# Fitting a minibinder to a hemerythrin-like protein

The surface this binder covers is built from helices, with leucine, valine, methionine and aromatic side chains lying among charged ones. It belongs to a hemerythrin-like domain-containing protein from Burkholderiales.

Target sequence: MSASLFDLLHESHEIQRQLCRRLTAARASTAQREQVFLQLKVELEAHAAAEERFLYVPLLMTDPGLSSSRHALSEHHQIEELCEELSVSDKQGEAWLDTAKRLGEKVRHHLKEEERKFFKVAGRILDVDKKDMLGRRYQKDLVRMRKKYAADYQRVDVSSAGEVVAAPR

Starting minibinder, 83 residues: MRKKRKELLELIERIEKELRLLDEIEELFHEGVRAFINGKKITPKDRKFIQKLYEQYNEVDEEIDEEEEEEEIEELEEELEEE

Predicted complex (target, then binder):
């Protein structure tokens, strides 16, 4: 039996939760937090792009799904703003860590809201065949977007820091 | 050997061009949907526009998949011909 759309979305959600915990771990060095943040930013942005295309766009095409879609897209934008703030902030300061904690809390709240509310709305709107098709499209798109954003952010790292982080395979 | 390498390079260049096209469709998608949804009712015309972008994305994505499979085959053939 193939994994459903919601099972696949949950897999990314668990990765995001793990990275958020690592981002603010007390023992992490500044370099480790930077590495974890880049991994988290890649996952957040890749997940949001694929989720918007293969969950929230289908939902916004329906009247019952519009409110959930609008809300989720707004939260994706707020998460993007926090990621941009972390990207340009002084990474050695306590202000950076405070913003990273706010990002983690916003992400956890957003994921919980999706799992408790928006996915249930989607489950009532989308039939089984559509969920299977959207799940396959989401998964393929997630893999592509991870590669794209990992490559984009490695170029920025090289130009500013001179250090290359090995891309995941 | 040189003919196979030129064909592989042309295929790679075509894939890269299509990936840039996919990025452009994604940016239109992101900007249009977000600017569109905020505070605005979605009309049948707007839904049709989003549907068209969705279909274009899928078409380009399928072309890339086919070409990436072809690339893998040609890379294997080139490796076998290095004697």
């Amino acid at each position: 039996m193939s994994a459903s759309l919601f099972d696949l979305l949950h897999e990314s959600h668990e990765i995001q939760r793990q990275l958020c915990r690592r981002l603010t771990a007390a023992r992490a060095s500044t370099a480790q937090r930077e590495q974890v943040f880049l991994q988290l930013k890649v996952e957040l942005e890749a997940h949001a792009a694929a989720e918007e295309r293969f969950l929230y766009v289908p939902l916004l095409m329906t009247d019952p799904g519009l409110s959930s879609s609008r809300h989720a897209l707004s939260e994706h934008h707020q998460i993007e703003e926090l990621c941009e703030e972390l990207s340009v902030s002084d990474k050695q300061g306590e202000a950076w860590l405070d913003t990273a904690k706010r990002l983690g809390e916003k992400v956890r709240h957003h994921l919980k809201e999706e799992e408790r509310k928006f996915f249930k709305v989607a489950g009532r709107i989308l039939d089984v065949d559509k969920k299977d098709m959207l799940g396959r499209r989401y998964q393929k798109d997630l893999v592509r977007m991870r590669k794209k954003y990992a490559a984009d952010y490695q170029r920025v790292d090289v130009s500013s820091a001179g250090e290359v982080v090995a891309a995941p395979r | 050997m040189r003919k196979k390498r030129k064909e592989l390079l042309e295929l790679i260049e075509r894939i890269e061009k299509e990936l840039r096209l996919l990025d452009e469709i994604e940016e239109l998608f992101h900007e249009g949907v977000r600017a569109f949804i905020n505070g605005k009712k979605i009309t049948p015309k707007d839904r049709k526009f989003i549907q068209k972008l969705y279909e274009q994305y899928n078409e380009v994505d399928e072309e890339i998949d086919e070409e990436e499979e072809e690339e893998e085959i040609e890379e294997l053939e080139e490796e076998l011909e290095e004697e």

All structures and binding effects described here are computed, not measured. Mutations are always in the binder, and each design is built from and compared with the current lead, initially the starting sequence.

## Leu22Gln

Problem: The starting binder has no reliably modelled pose, so its contacts are unknown. What happens when Leu22, in its first helix, becomes polar glutamine?

Solution: The design ranks worse. Its placement is also uncertain, so contacts cannot explain why.

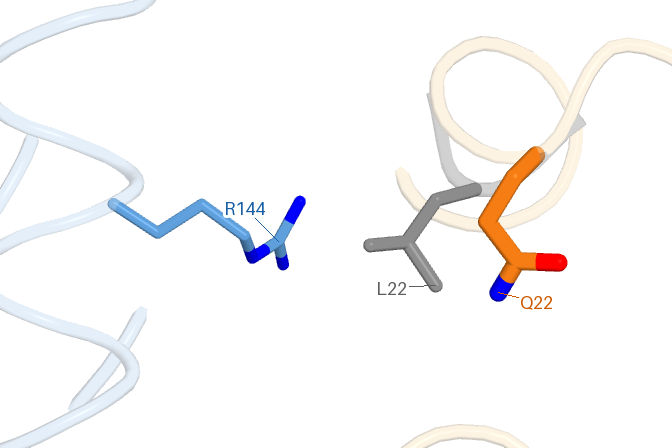
Leu22Gln with target Arg144, showing the old side chain in gray, the new one in orange and the target in blue. These views use one predicted model apiece and draw its polar contacts as dashes; a bond that most other predictions lack is treated as absent in the text.

## Leu22Phe

Problem: How does phenylalanine, hydrophobic like leucine but larger, fare at that position?

Solution: Predicted affinity falls, and no dependable pose emerges.

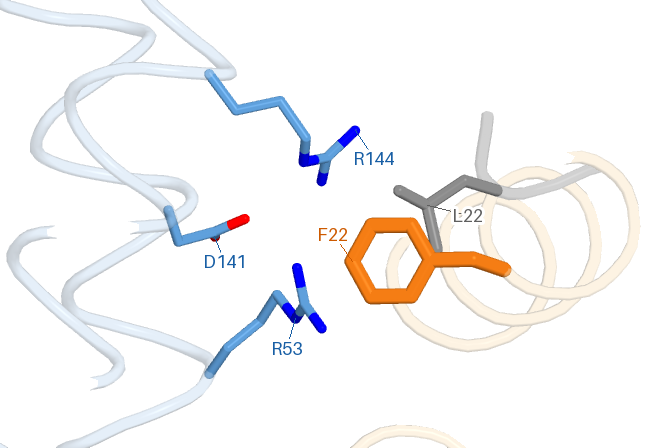
Leu22Phe with target Arg53, Asp141 and Arg144.

## Lys40Tyr/Asn58Trp

Problem: What if aromatic rings replace Lys40 in the binder's loop and Asn58 in its second helix?

Solution: The pair is computed to be unfavorable, with no trustworthy contacts to interpret.

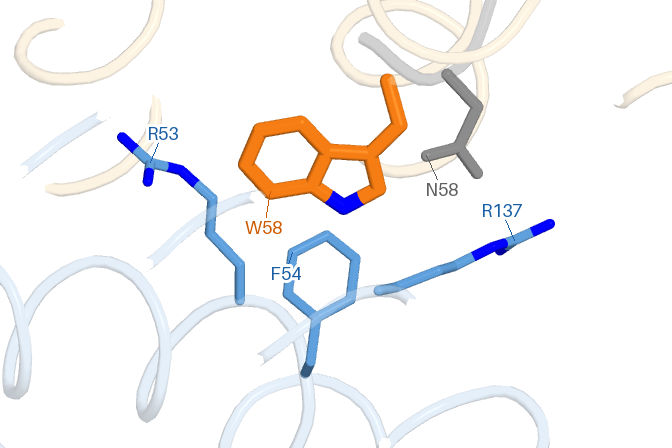
Asn58Trp with target Arg53, Phe54 and Arg137.

## Asp23Thr/Tyr57Asn

Problem: The binder's first helix loses a charge at Asp23, and its second loses a ring at Tyr57. What follows?

Solution: The change is predicted to impair binding. The pose stays unresolved, and either mutation could be responsible.

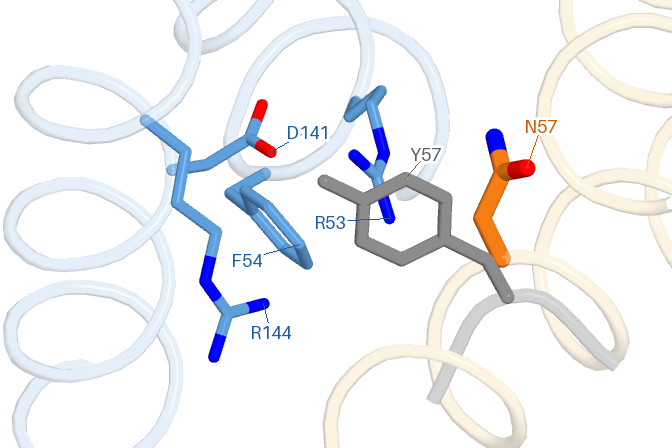
Tyr57Asn with target Arg53, Phe54, Asp141 and Arg144.

## Leu22Gln/His30Lys

Problem: How does glutamine at binder position 22 fare when lysine replaces His30 along the same helix?

Solution: This combination ranks worse, again without a settled placement.

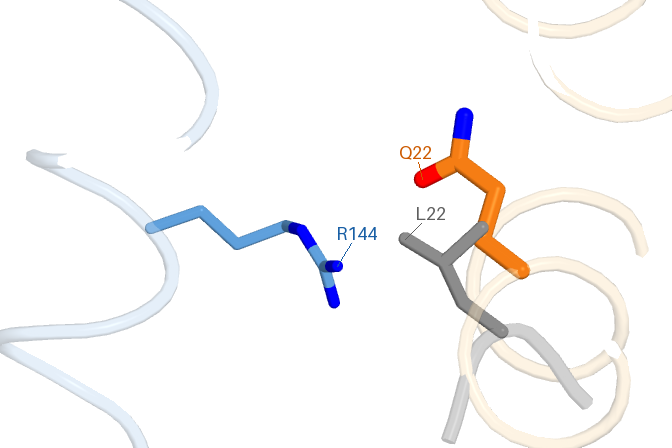
Leu22Gln with target Arg144.

## Leu22Glu/Asn58Tyr

Problem: What comes of making binder Leu22 acidic and Asn58 aromatic?

Solution: Predicted affinity falls. The model is too uncertain to supply a structural reason.

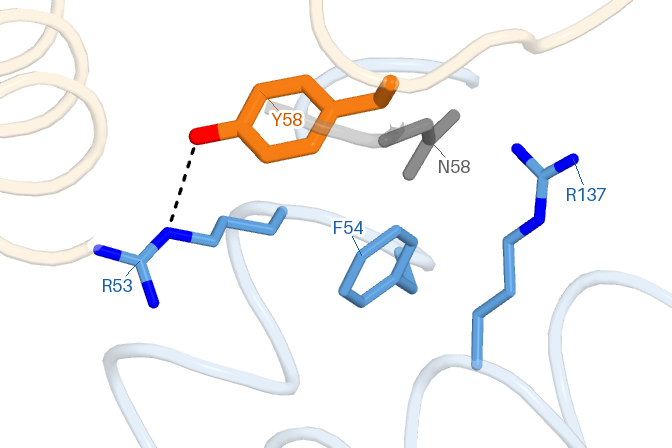
Asn58Tyr with target Arg53, Phe54 and Arg137.

## Glu26Ile/Arg34Glu

Problem: In the binder's first helix, Glu26 turns hydrophobic and Arg34 reverses its charge. Does the ranking move?

Solution: It stays about level, and the starting sequence remains the current lead. Ile26 rests against target Arg53, while Glu34 finds no consistent partner.

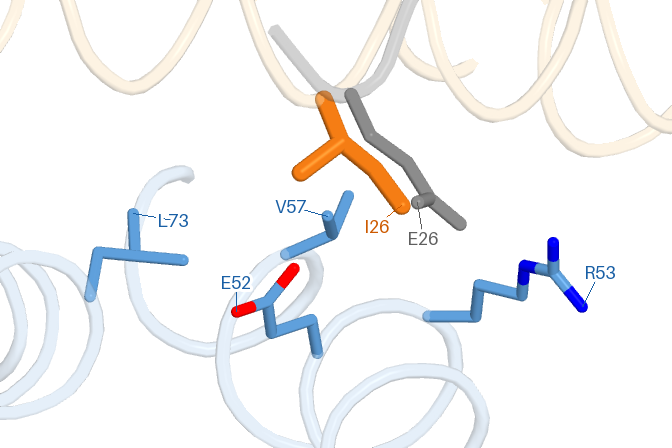
Glu26Ile with target Glu52, Arg53, Val57 and Leu73, the old binder superimposed on the new pose.

## His30Lys

Problem: What does replacing binder His30 with a longer, positively charged lysine do alone?

Solution: It is predicted to improve binding, and this design becomes the current lead. Lys30 hydrogen-bonds to target Tyr149, which may help settle the binder. The earlier Leu22Gln/His30Lys result therefore points to glutamine as the liability.

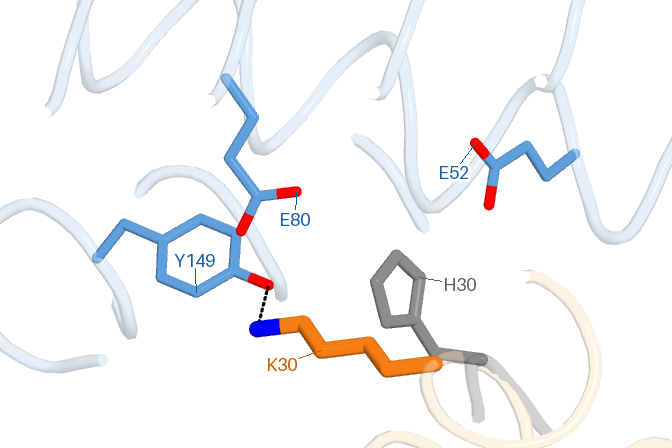
His30Lys with target Glu52, Glu80 and Tyr149.

## Lys30Leu/Phe36Ser

Problem: In the binder's first helix, Lys30 bonds to target Tyr149 and Phe36 lies against target Leu60. What if they become leucine and serine?

Solution: The design ranks worse and loses its defined pose. Leucine cannot make the hydrogen bond and serine offers little nonpolar surface, so either loss may matter.

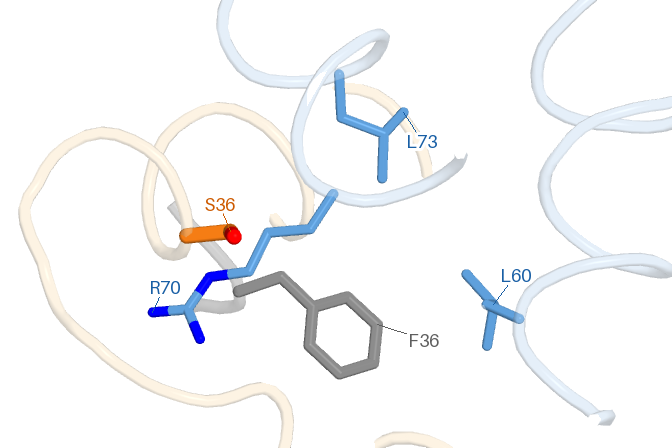
Phe36Ser with target Leu60, Arg70 and Leu73, the variant superimposed on the earlier pose.

## Leu22Asp/Ile42Asp

Problem: Binder Leu22 touches target Arg144, while the loop's Ile42 meets target Leu66 and Arg70. How do two aspartates compare?

Solution: Predicted affinity falls sharply, and the placement becomes unreliable. Although arginines are nearby, these sites probably depend on nonpolar packing that a short carboxylate cannot provide.

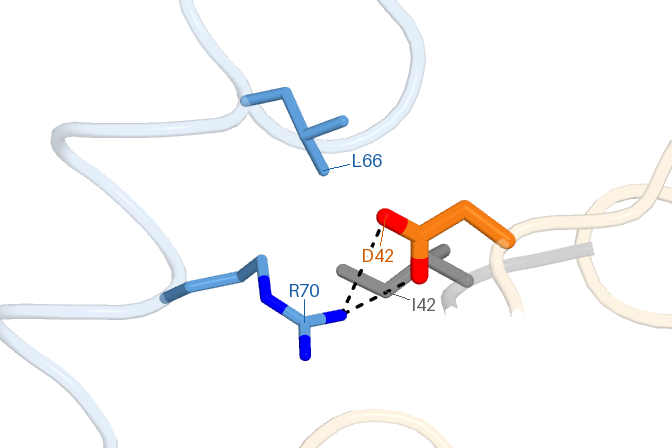
Ile42Asp with target Leu66 and Arg70.

## Ile37Leu/Asp61Gln

Problem: The binder loop's Ile37 contacts target Leu73, Ser74 and His77, and the second helix's Asp61 forms salt bridges with target Arg137 and Lys140. What do leucine and glutamine change?

Solution: Predicted binding is essentially unchanged, and neither mutation is kept. Leu37 retains the same partners, while Gln61 only grazes target Asp141 and Arg144. The contacts do not explain why losing the salt bridges brings no evident net cost.

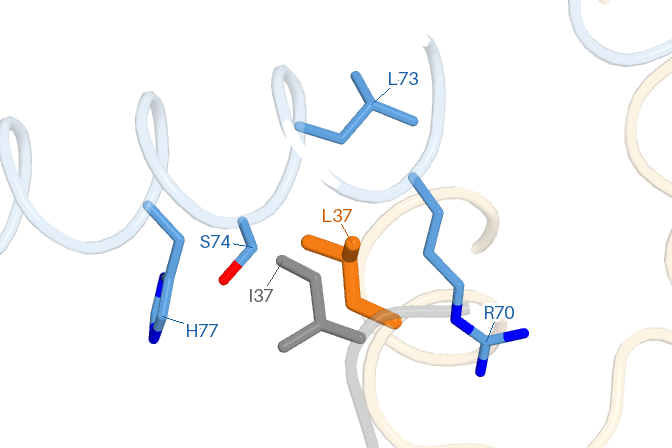
Ile37Leu with target Arg70, Leu73, Ser74 and His77.

## Lys30Leu/Glu62Trp

Problem: Binder Lys30 bonds to target Tyr149, and Glu62, in the second helix, lies against target Arg137 in a salt bridge. What if both turn hydrophobic?

Solution: The pair is computed to be strongly unfavorable, leaving no dependable pose. Removing two polar links at once is a plausible cause.

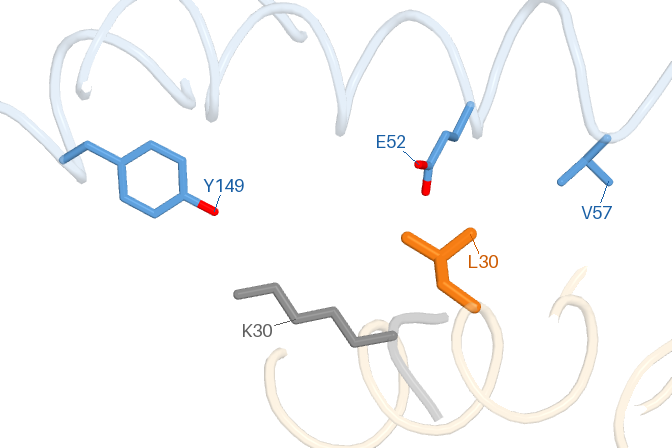
Lys30Leu with target Glu52, Val57 and Tyr149.

## Glu26Gly/Glu62Asp

Problem: Binder Glu26 leans on target Met145, while Glu62 pairs with target Arg137. What follows from removing one side chain and shortening the other?

Solution: Predicted affinity rises greatly, making this the current lead. Gly26 just brushes target Arg53, and Asp62 keeps the salt bridge. Binder Lys30 trades target Tyr149 for a salt bridge with Glu80, binder Arg34 pairs with target Glu52, and binder Val33 meets target Val57. Binder Ile42 and Gln51 release target Arg70 and Met61, respectively. Less bulk may let the helices reseat, though neither mutation can be credited alone.

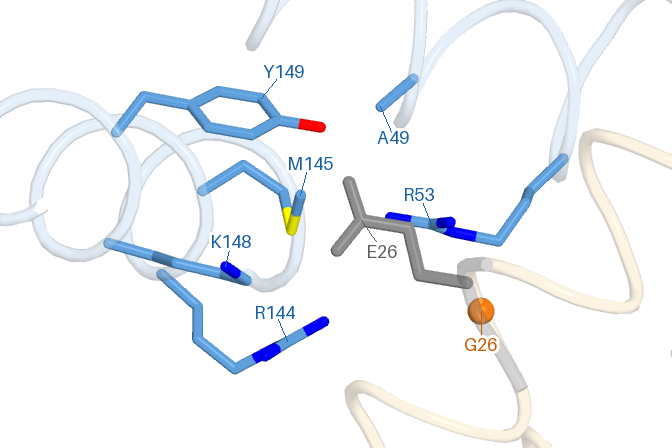
Glu26Gly with target Ala49, Arg53, Arg144, Met145, Lys148 and Tyr149.

## Tyr54Trp/Tyr57Lys

Problem: Both tyrosines, in the binder's second helix, touch target Phe54, and Tyr57 also hydrogen-bonds to target Arg53, Asp141 and Arg144. How do tryptophan and lysine fare?

Solution: Together they are predicted to impair binding. Trp54 contacts target Phe54, Val57 and Leu134 and bonds to the Arg53 backbone, but Lys57 loses tyrosine's hydrogen bonds and puts a positive charge beside Arg53. Binder Phe36 gains packing, while Leu22 and Asp23 lose target Arg144. Repulsion and the broken polar network probably outweigh the added packing.

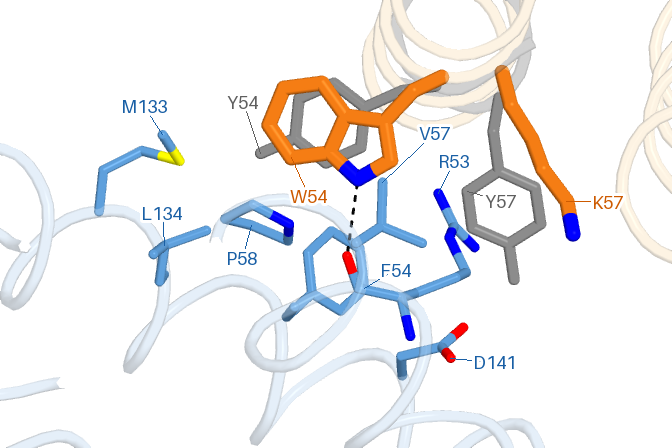
Tyr54Trp/Tyr57Lys with target Arg53, Phe54, Val57, Leu134 and Asp141.

## Glu78Ile

Problem: Glu78, late in the binder's second helix, has no lasting contact with the target. Does isoleucine make a difference?

Solution: The mutation is computed to be roughly neutral and is not retained. Ile78 also stays clear of the target, which likely explains the result.

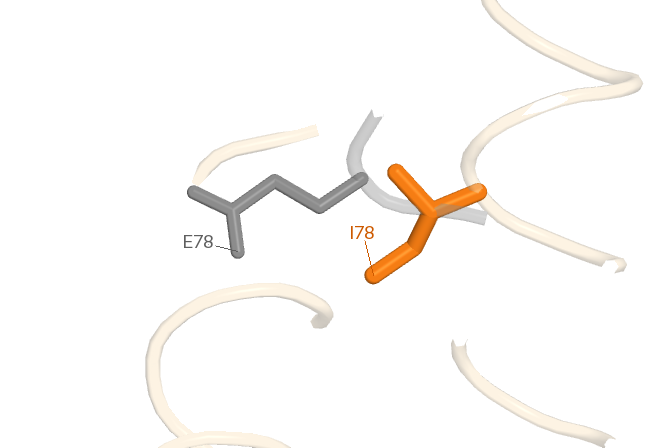
Glu78Ile, with no target residue near enough to draw.

## Arg34Asn/Arg47Phe

Problem: Binder Arg34 pairs with target Glu52 and Glu80. Arg47, in the second helix, pairs with target Asp63, touches Met61 and bonds to the backbone of Leu60 and Thr62. What if asparagine and phenylalanine replace them?

Solution: The design ranks better and becomes the current lead. Phe47 nestles against target Leu60, Met61 and Leu66, while Asn34 skims target His77. Binder Phe36 gains target Leu60, and binder Ile37 and Asn38 engage target Arg70, although binder Val33 and Ile42 lose some packing. A ring plausibly suits this hydrophobic patch, but its contribution is not isolated.

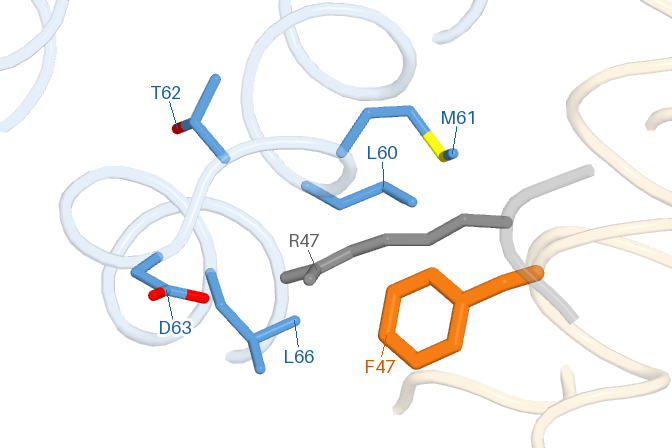
Arg47Phe with target Leu60, Met61, Thr62, Asp63 and Leu66.

## Phe47Arg/Asp65Trp

Problem: Binder Phe47 covers that patch, and Asp65, further along the helix, forms a salt bridge with target Lys140. What happens with arginine restored and tryptophan at 65?

Solution: The design ranks far worse. Arg47 recovers its bridge to target Asp63 but misses Leu66, and Trp65 touches target Lys140 without pairing charges. Binder Ile37 and Asn38 lose contacts with target Arg70, and Asn38 also with Ser74. Both mutations may contribute.

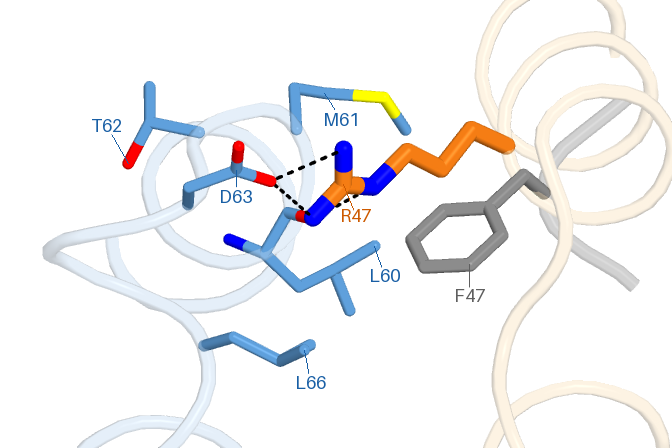
Phe47Arg with target Leu60, Met61, Thr62, Asp63 and Leu66.

## What this target wants from a binder

The best design carries Glu26Gly/His30Lys/Arg34Asn/Arg47Phe/Glu62Asp. It ranks far better than the start and has a confidently predicted interface.

Final sequence: MRKKRKELLELIERIEKELRLLDEIGELFKEGVNAFINGKKITPKDFKFIQKLYEQYNEVDDEIDEEEEEEEIEELEEELEEE

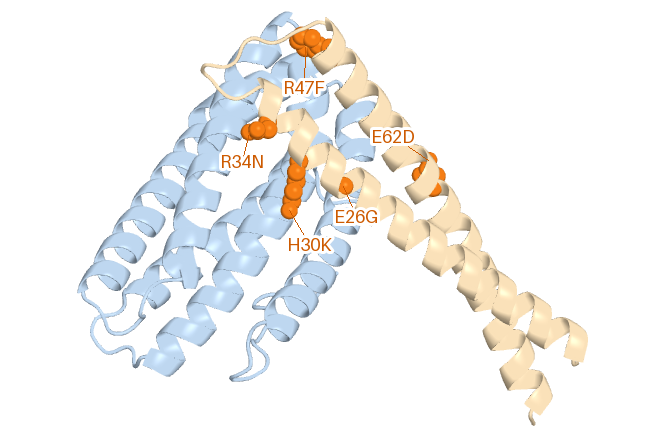
The final complex, with the target pale blue, the binder pale orange and side chains that differ from the start as orange spheres.

The predictions favor hydrophobic binder side chains over the target's nonpolar surface: Phe47 on target Leu60, Met61 and Leu66, Phe36 on Leu60, and Phe29, Ile50 and Tyr54 around Val57. Binder Val33 and Ile37 cover target Leu73, while the loop's backbone hydrogen-bonds to target Arg70 and Ser74.

Alongside these, they favor binder Tyr57 bonding to target Arg53 and Asp141, and acids at 61, 62 and 65 facing target Arg137 and Lys140, though the acid at 61 appears replaceable. Lysine at 30 is the only gain shown by a single mutation. Glycine at 26 is favored together with aspartate at 62, and asparagine at 34 together with phenylalanine at 47.

The predictions also favor keeping binder Leu22 against target Arg144, since every design replacing it ranks worse. Paired mutations suggest, less firmly, avoiding leucine at 30, serine at 36, aspartate at 42, lysine or asparagine at 57, aromatic rings at 58, and tryptophan in place of the acids at 62 and 65.